Side-chain substitutions in an antibody Fv modelled against ParM

The surface covered by this antibody Fv is made of several helices and their adjoining loops, with hydrophobic side chains lying among charged ones. It belongs to the chromosome segregation protein ParM from Gammaproteobacteria. Every structure and every effect on binding described here comes from computed models of the complex, and none has been measured.

The target sequence is: MVKTRFSRNQNDALFILALLETKQFNGAVPVAKMRTMISQPRDGELDASNFRKSLHALEDKGCIELLRARDLSLAAKLTRVGRHQAAKVYRERTGKELDVPPVDDEQMTIFDNED

The starting Fv sequences are: VH: EVQLVESGGGLVQPGGSLRLSCAASGYTFSIFDIHWVRQAPGKGLEWIGGIDPYDGITIFSPKFKGRFTISADTSKNTAYLQMNSLRAEDTAVYYCARVYLDGSLDYWGQGTLVTVSS VL: DIQMTQSPSSLSASVGDRVTITCRASSSVNSDYLHWYQQKPGKAPKLLIYSASSLASGVPSRFSGSRSGTDFTLTISSLQPEDFATYYCQQSSFGSDAWTFGQGTKVEIK

Predicted starting complex, target first:
């Protein structure tokens, strides 16, 4: 069985999406915001083009969905598959389990207000 | 640019109370935890505790549980350390620091001195 | 609870020397969530290395960090006069309720 490998930037992106879910930010997250959060301790900002390539690779793995926001900027949210890896990274970094509601009722609620 | 600025330190009597402030700027305050770390003169760094500013949930070193409390006000981008029943051994420089994605303390304030003396 | 044992507690070295500081975790750690800080007298600590081996912004390349099992190492390949400081490791892996700093290593230049 071949394991799926994730880059540091991909794991940071998955962690950010999980972290924001725990703060009740349940919509898609702007890619520019994610890049800024990852860049803070690094020497210079992450290259925007390379970060987008990393996110497209993450989408190709089925872990995130990339969306156009209302202002046409790129945004991301976790898929069910991506949540598995995100929960693993979240536990590693925080010691906490990812605490989100089951999908059934959540799907109906998500459609109500966020557009 | 990210900045953290502590204030509220000073001289206080044993048994007294003091509230320190940590004013944050240059990032979205509610996303990153704020931790408090102190350093007694000539000693090492000592972790006190931290807060998630979004929901107000705190963690504490067992040493400080019950005497110190941490809070945050997201409308002012400020975290607070309330210290009660102060003792001479609480004399230290008190720092606030931001917690990055991997748990490192990536930005620190310059510290505020608390002196507990009769 | 993970205890961080930092060694040595102090050292003296000459400019140009290779300096090594070790931080050992009391139990197996599941990742590279160990960080190094530099503190000069009268100043706030400054993040030097994060996630065991990544250099923070503005940190000279003579600094490096590494991990072997539960041993984490900070290396200064060629000590400079401005490297006179105290160095701390810090664990952030959340298998416990506590965050811990090592006791510190004071580096003095001869």
């Amino acid at each position: 069985m071949v394991k799926t490998r994730f880059s540091r930037n991909q794991n940071d992106a998955l962690f950010i999406l999980a972290l924001l879910e725990t703060k009740q930010f349940n919509g898609a997250v702007p890619v520019a915001k994610m890049r800024t959060m990852i860049s803070q301790p690094r020497d210079g900002e992450l290259d925007a083009s390379n970060f987008r390539k990393s996110l497209h690779a993450l989408e190709d793995k089925g872990c995130i969905e990339l969306l156009r926001a209302r202002d046409l900027s790129l945004a991301a949210k976790l898929t069910r598959v991506g949540r598995h890896q995100a929960a693993k990274v979240y536990r590693e970094r925080t010691g906490k389990e990812l605490d989100v509601p089951p999908v059934d009722d959540e799907q109906m609620t998500i459609f109500d207000n966020e557009d | 640019e990210v900045q953290l600025v502590e204030s509220g330190g000073g001289l206080v009597q044993p048994g007294g109370s003091l509230r320190l402030s940590c004013a944050a700027s240059g990032y979205t305050f509610s996303i990153f935890d704020i931790h408090w770390v102190r350093q007694a003169p000539g000693k090492g760094l000592e972790w006190i505790g931290g807060i998630d500013p979004y929901d107000g949930i705190t963690i504490f070193s067992p040493k400080f549980k019950g005497r110190f409390t941490i809070s945050a006000d997201t409308s002012k981008n400020t975290a607070y350390l309330q210290m009660n029943s102060l003792r001479a051994e609480d004399t230290a420089v008190y720092y606030c620091a931001r917690v990055y994605l991997d748990g490192s303390l990536d930005y620190w304030g310059q510290g505020t001195l608390v002196t507990v003396s009769s | 609870d993970i205890q961080m044992t930092q060694s040595p507690s102090s050292l003296s070295a000459s400019v140009g020397d290779r300096v090594t500081i070790t931080c050992r975790a009391s139990s197996s750690v599941n990742s590279d969530y160990l960080h190094w800080y530099q503190q000069k007298p009268g100043k706030a600590p400054k993040l030097l290395i994060y996630s065991a081996s990544s250099l923070a912004s503005g940190v000279p390349s003579r600094f490096s960090g590494s991990r072997s099992g539960t041993d984490f190492t900070l290396t200064i390949s060629s000590l400079q006069p401005e490297d006179f400081a105290t160095y701390y490791c810090q664990q952030s892996s959340f298998g416990s309720d506590a965050w811990t700093f090592g006791q510190g290593t004071k580096v003095e230049i001869k």

Binder residues are labelled heavy or light, and residues without either label belong to the target. Numbering runs sequentially along each chain and follows no antibody convention. The starting Fv is the running best until a design improves on it.

We begin with light p.Phe94Pro in CDR-L3, and predicted binding is greatly reduced. The phenylalanine rests against target Arg93, Thr94 and Gly95 at the end of a helix, whereas the proline design cannot be placed reliably. Proline removes the aromatic ring and restricts the backbone, and either effect could be responsible. Phenylalanine stays.

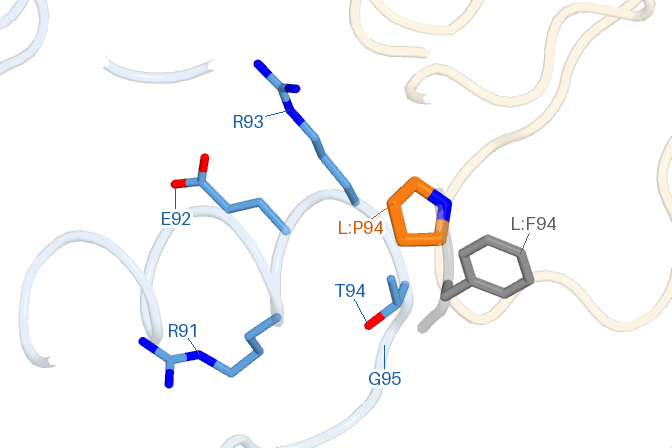
Light p.Phe94Pro is shown beside target Arg91 to Gly95, with the old side chain gray, the new one orange and target residues blue. In every panel, a dashed line is a polar contact in that particular model; the discussion ignores those that don't recur across predictions.

Heavy p.Tyr100Met, in CDR-H3, gives a much poorer predicted binder than the running best. The tyrosine hydrogen-bonds to the backbone of target Ile38 and lies against Ile38 and Pro41. With methionine, no dependable complex emerges. A flexible thioether probably cannot replace a residue that offers both a flat packing surface and a hydroxyl, and tyrosine is retained.

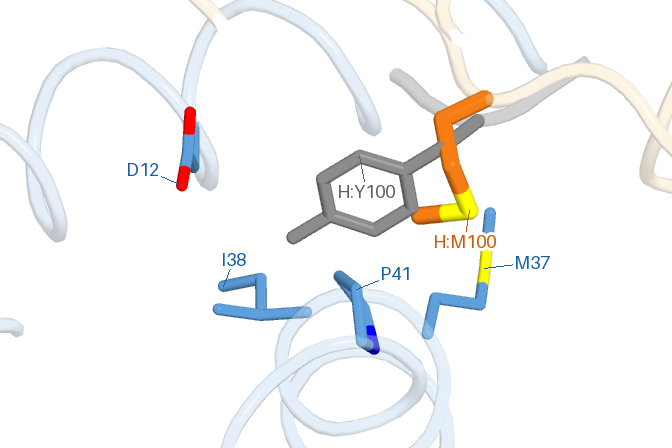
Heavy p.Tyr100Met is overlaid on the earlier design's pose, near target Asp12, Met37, Ile38 and Pro41.

One position along CDR-H3, the substitution is heavy p.Leu101Ile, and predicted binding is improved. Leucine touches a hydrophobic patch formed by target Phe15, Ile16, Met37 and Ile38. Isoleucine keeps Phe15 and Ile16, exchanges the others for Asp12, and makes a backbone hydrogen bond to Arg93. The isomers differ in where they branch, so the gain may reflect a small shift in how the loop sits. This design becomes the running best.

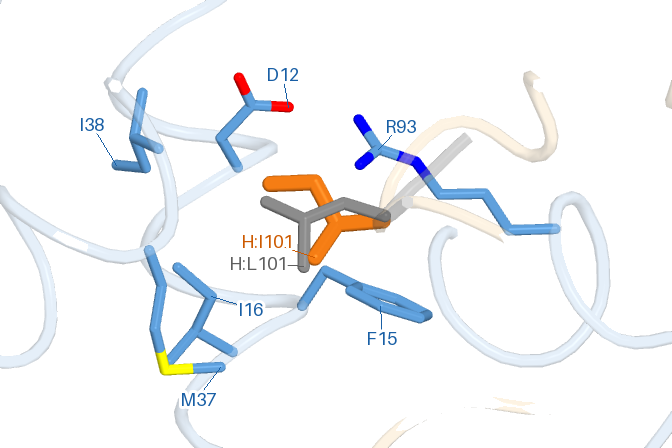
Heavy p.Leu101Ile appears among target Asp12, Phe15, Ile16, Met37, Ile38 and Arg93.

The next design combines heavy p.Asp33Gln in CDR-H1 with heavy p.Tyr100Ala in CDR-H3, and it is a poorer predicted binder. The Fv adopts a different pose. Where the aspartate only grazes target Lys23, the glutamine contacts Leu72 and hydrogen-bonds to its backbone. Alanine loses the tyrosine's hold on Ile38 and Pro41 and finds no consistent partner. That loss is a plausible cause, but the effects of the substitutions cannot be separated. Neither is kept.

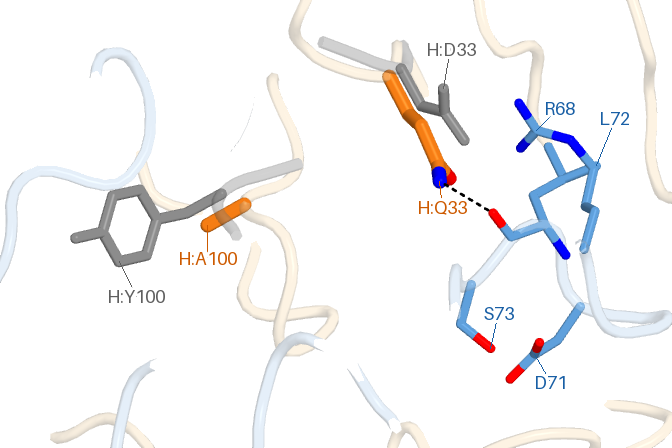
Heavy p.Asp33Gln and p.Tyr100Ala are shown with the old binder laid onto the new pose, near target Arg68, Asp71, Leu72 and Ser73.

With heavy p.Asp55Tyr in CDR-H2, predicted binding is sharply reduced. The aspartate has no persistent target contact in the running best, and the tyrosine design has no trustworthy pose, so contacts do not explain the result. Losing a negative charge near target Lys23 and Lys96 may matter, as may the added bulk. Aspartate remains.

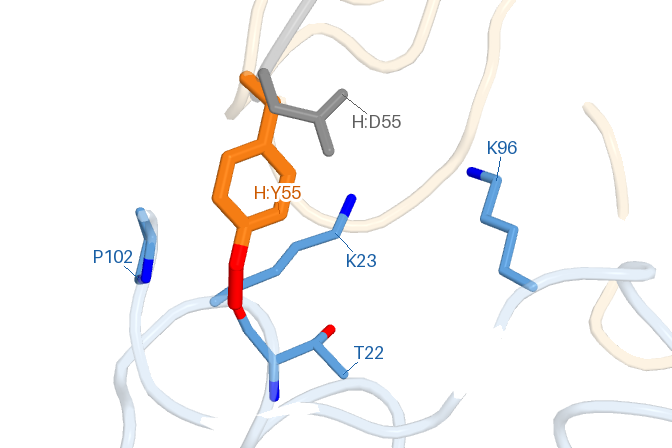
Heavy p.Asp55Tyr is drawn with target Thr22, Lys23, Lys96 and Pro102.

In CDR-L2, light p.Ala56Tyr makes a poorer predicted binder. Alanine only brushes the target loop from Pro41 to Asp43. Tyrosine settles against Pro41, and heavy Tyr100 gains contact with Met37. These additions do not account for the decline, and they show that more contact need not mean a better design. The substitution is dropped.

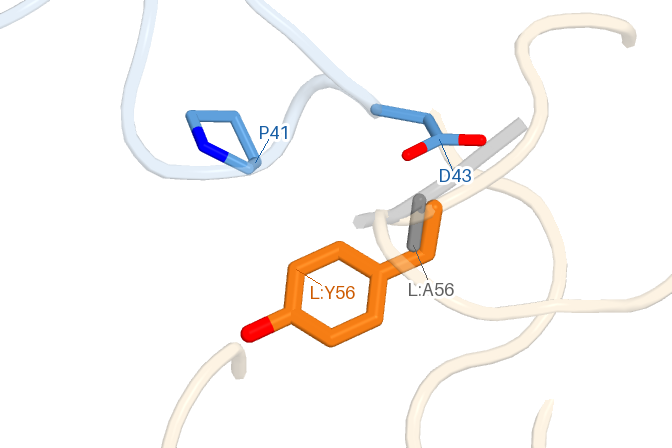
Light p.Ala56Tyr is shown next to target Pro41 and Asp43.

Back in CDR-H3, heavy p.Ile101Phe leaves predicted binding greatly reduced. Isoleucine sits against target Asp12, Phe15 and Ile16 and bonds through its backbone to Arg93, while the placement of the phenylalanine design is uncertain. It is tempting to blame the larger ring, but without a reliable structure the cause stays open. The running best keeps isoleucine.

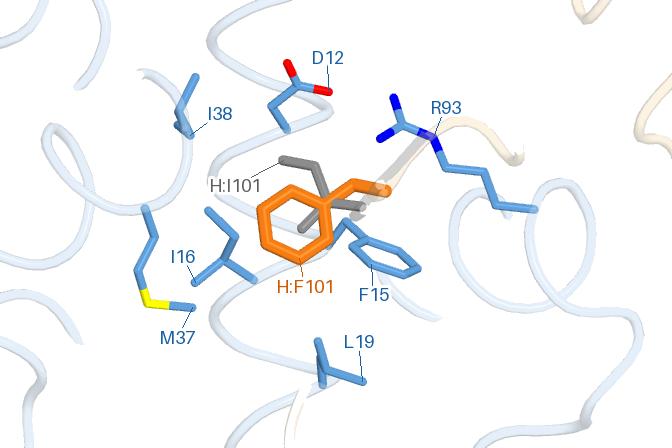
Heavy p.Ile101Phe appears with target Asp12, Phe15, Ile16, Leu19, Met37, Ile38 and Arg93.

Light p.Ser57Arg in CDR-L2 and light p.Phe94Tyr in CDR-L3 come together in the next design, which is a much better predicted binder. Arginine preserves the serine's backbone-to-backbone hydrogen bond with target Pro41, adds a hydrogen bond to the backbone of Gln40, and lies along Pro41, Arg42 and Asp43. Its long chain and hydrogen-bonding tip seem well suited to a loop with accessible backbone and an acidic residue. At light position 94, the phenylalanine's contacts with Thr94 and Gly95 give way to tyrosine contacts with Arg91, Glu92 and Gly95, plus a backbone-to-backbone hydrogen bond with Glu92.

Nearby residues adjust too. Light Gly58 gains a backbone hydrogen bond to target Asp43, light Ser54 replaces light Ser51 in bonding to Arg8, and light Tyr50 loses contact with Arg42. Neither substitution can take the credit alone, and both pass into the new running best.

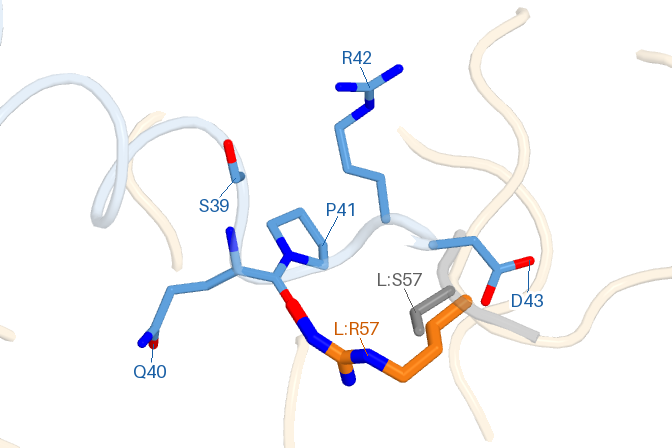
Light p.Ser57Arg is shown along target Ser39 to Asp43.

On this background, heavy p.Ile101Phe is tried again, and predicted binding is essentially unchanged. The ring keeps target Phe15 and Ile16 and reaches Leu19 and Met37, giving up Asp12 and the bond to Arg93. Heavy Tyr100 gains contact with Gln40, while heavy Phe32 loses Met37. The patch can therefore accommodate phenylalanine, perhaps because the altered light chain now steadies the complex. With no gain, isoleucine stays.

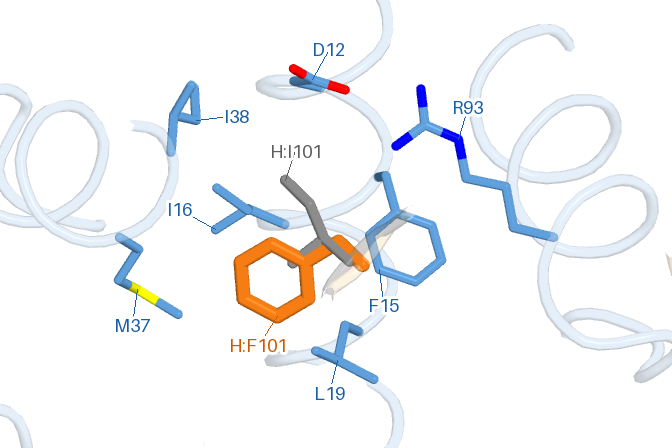
Heavy p.Ile101Phe is drawn among target Asp12, Phe15, Ile16, Leu19, Met37, Ile38 and Arg93.

Light p.Ser93Tyr, in CDR-L3, yields a comparable predicted binder. Serine scarcely reaches target Glu92, whereas tyrosine rests against it. Heavy Ile57 also gains contact with Lys96, and light Tyr94 trades its packing against Glu92 for Thr94. However, the hydrogen bonds from light Tyr33 to Arg93 and from light Ser54 to Arg8 disappear. Gains and losses appear to cancel, and the running best stands.

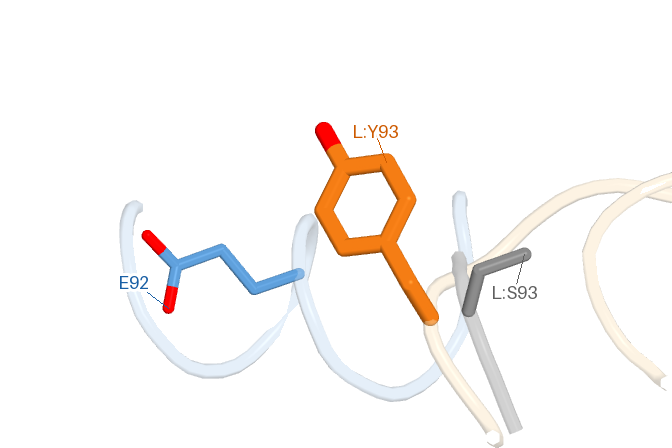
Light p.Ser93Tyr is shown beside target Glu92.

After light p.Arg57Phe in CDR-L2, predicted binding is greatly reduced. Phenylalanine retains the backbone bond with target Pro41 and still touches Pro41 and Arg42, but it loses the bond to Gln40 and the contact with Asp43. Hydrogen bonds from light Gly58 to Asp43 and from heavy Tyr100 to the Met37 backbone also go. Bulk alone seems insufficient here, which suggests that arginine's polar, positively charged end matters. Arginine is kept.

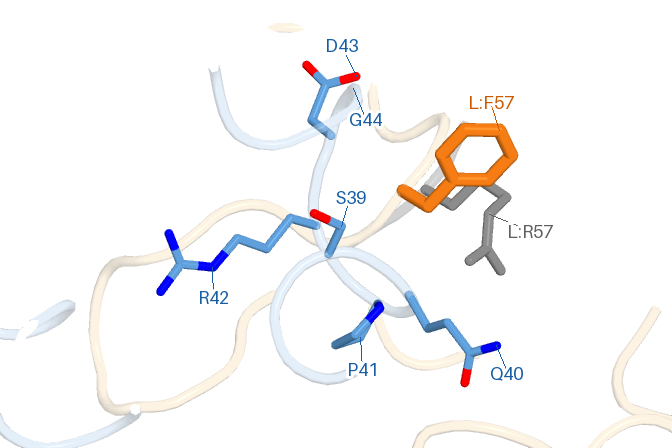
Light p.Arg57Phe appears alongside target Ser39 to Gly44.

In CDR-L3, light p.Tyr94Lys leaves predicted binding about the same. Lysine gives up the ring's packing against target Arg91, Glu92 and Gly95 but maintains the backbone-to-backbone hydrogen bond with Glu92. In this background the main chain may matter more than the ring. That reading also fits the earlier result with proline, which constrains the backbone and lacks an amide hydrogen. Tyrosine stays in the running best.

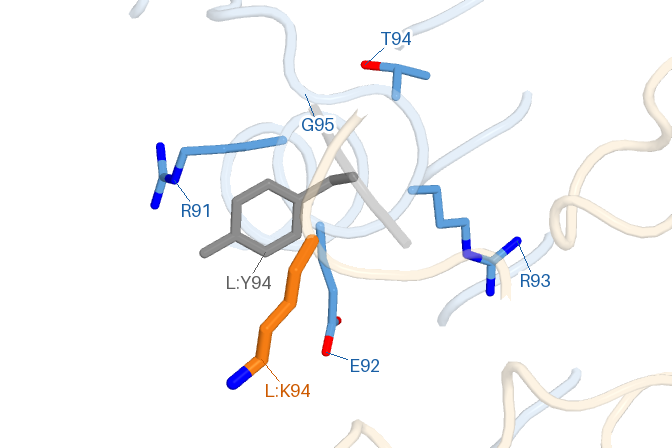
Light p.Tyr94Lys is drawn with target Arg91 to Gly95.

The design carrying heavy p.Ile101Tyr in CDR-H3 is a much poorer predicted binder. Isoleucine has a defined seat against target Asp12, Phe15 and Ile16, but the tyrosine design yields no convincing arrangement. Since phenylalanine is tolerated in this same background, the extra hydroxyl is the likely difficulty. It lengthens the side chain and is costly to bury without a hydrogen-bond partner. The substitution is not carried forward.

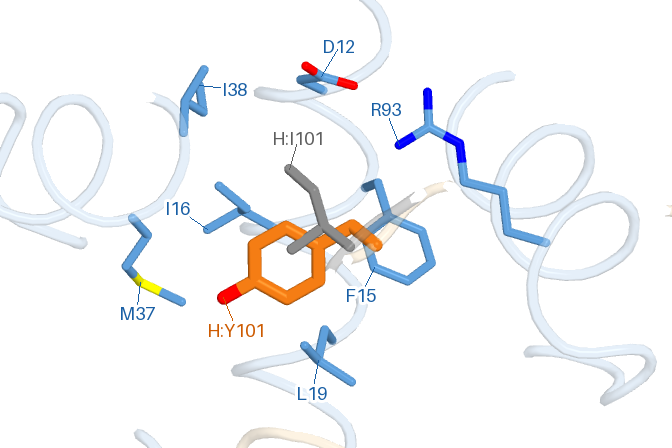
Heavy p.Ile101Tyr is shown with target Asp12, Phe15, Ile16, Leu19, Met37, Ile38 and Arg93.

Heavy p.Ile101Leu returns this position to its starting residue, and predicted binding is improved. Leucine releases target Asp12 and again spans Phe15, Ile16, Met37 and Ile38, now keeping the backbone hydrogen bond to Arg93 that it lacks in the starting Fv. Heavy Phe32 loses its contact with Met37, and heavy Tyr100 its bond to that residue's backbone. One possible reading is that isoleucine's earlier advantage comes from the Arg93 bond, and that leucine suits the patch better once either isomer can make it. This design becomes the running best.

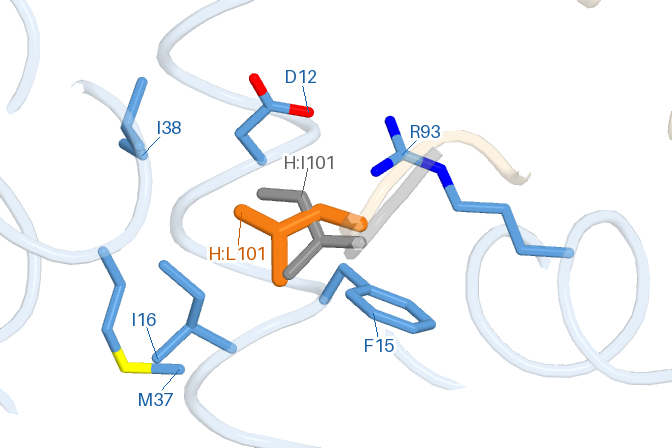
Heavy p.Ile101Leu appears among target Asp12, Phe15, Ile16, Met37, Ile38 and Arg93.

With light p.Ser54Gln in CDR-L2, predicted binding is effectively unchanged. Serine hydrogen-bonds to target Arg8, while glutamine simply leans against it, and the salt bridge from light Asp32 to Arg8 is lost. These polar contacts may contribute little, or the new packing may compensate. Serine is retained.

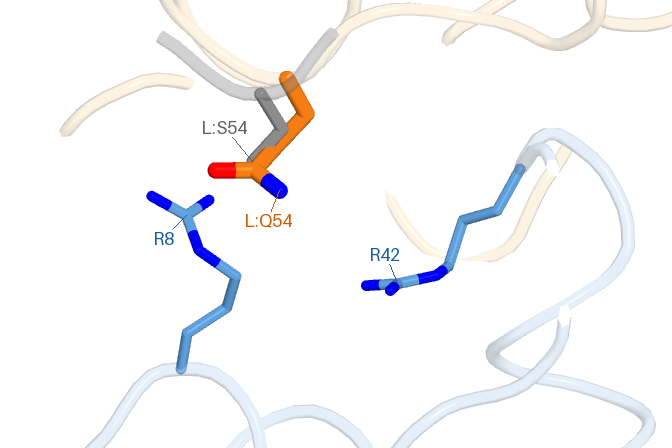
Light p.Ser54Gln is shown near target Arg8 and Arg42.

Heavy p.Ser30Gly, in CDR-H1, is neither a better nor a poorer predicted binder. The hydrogen bond to target Lys23 comes from the backbone, so glycine makes it too, which probably explains the tolerance. Heavy Ile31 loses its own backbone bond to Lys23, and heavy Tyr100 gains contact with Gln40. The running best keeps serine.

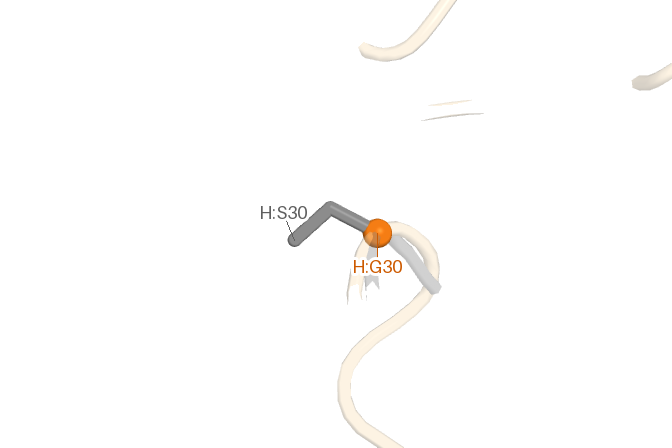
Heavy p.Ser30Gly is shown with no target residue close enough to be drawn.

The best design overall has these sequences: VH: EVQLVESGGGLVQPGGSLRLSCAASGYTFSIFDIHWVRQAPGKGLEWIGGIDPYDGITIFSPKFKGRFTISADTSKNTAYLQMNSLRAEDTAVYYCARVYLDGSLDYWGQGTLVTVSS VL: DIQMTQSPSSLSASVGDRVTITCRASSSVNSDYLHWYQQKPGKAPKLLIYSASSLARGVPSRFSGSRSGTDFTLTISSLQPEDFATYYCQQSSYGSDAWTFGQGTKVEIK

It differs from the start only by light p.Ser57Arg and light p.Phe94Tyr, because heavy position 101 has returned to leucine. It is a much better predicted binder than the starting Fv, and its interface is modelled with confidence.

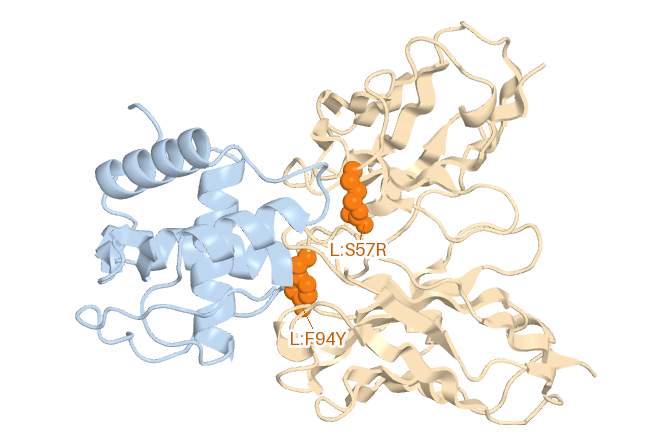
The whole final complex is shown with the target pale blue, the binder pale orange and the side chains of light p.Ser57Arg and p.Phe94Tyr as orange spheres.

Against this target, the predictions favor a hydrophobic side chain at heavy position 101 to cover Phe15, Ile16, Met37 and Ile38. Leucine does best with the final light chain, although the preference depends on the rest of the binder. Beside it, they favor heavy Tyr100, which combines packing with a hydrogen bond to the target backbone. Heavy Asp55 is also worth keeping: in the final model it forms a salt bridge with Lys96, while heavy Asp52 pairs with Lys23 and Lys96.

On the light chain, the predictions favor arginine at position 57, reaching along target Gln40 to Asp43, and a residue at position 94 whose backbone can bond with Glu92, as both tyrosine and lysine do. Heavy position 30 and light positions 54 and 93 tolerate the substitutions tried, without benefit. The changes to avoid, by these predictions, are proline at light 94, tyrosine at light 56, phenylalanine at light 57, tyrosine at heavy 55 or 101, and loss of the tyrosine at heavy 100.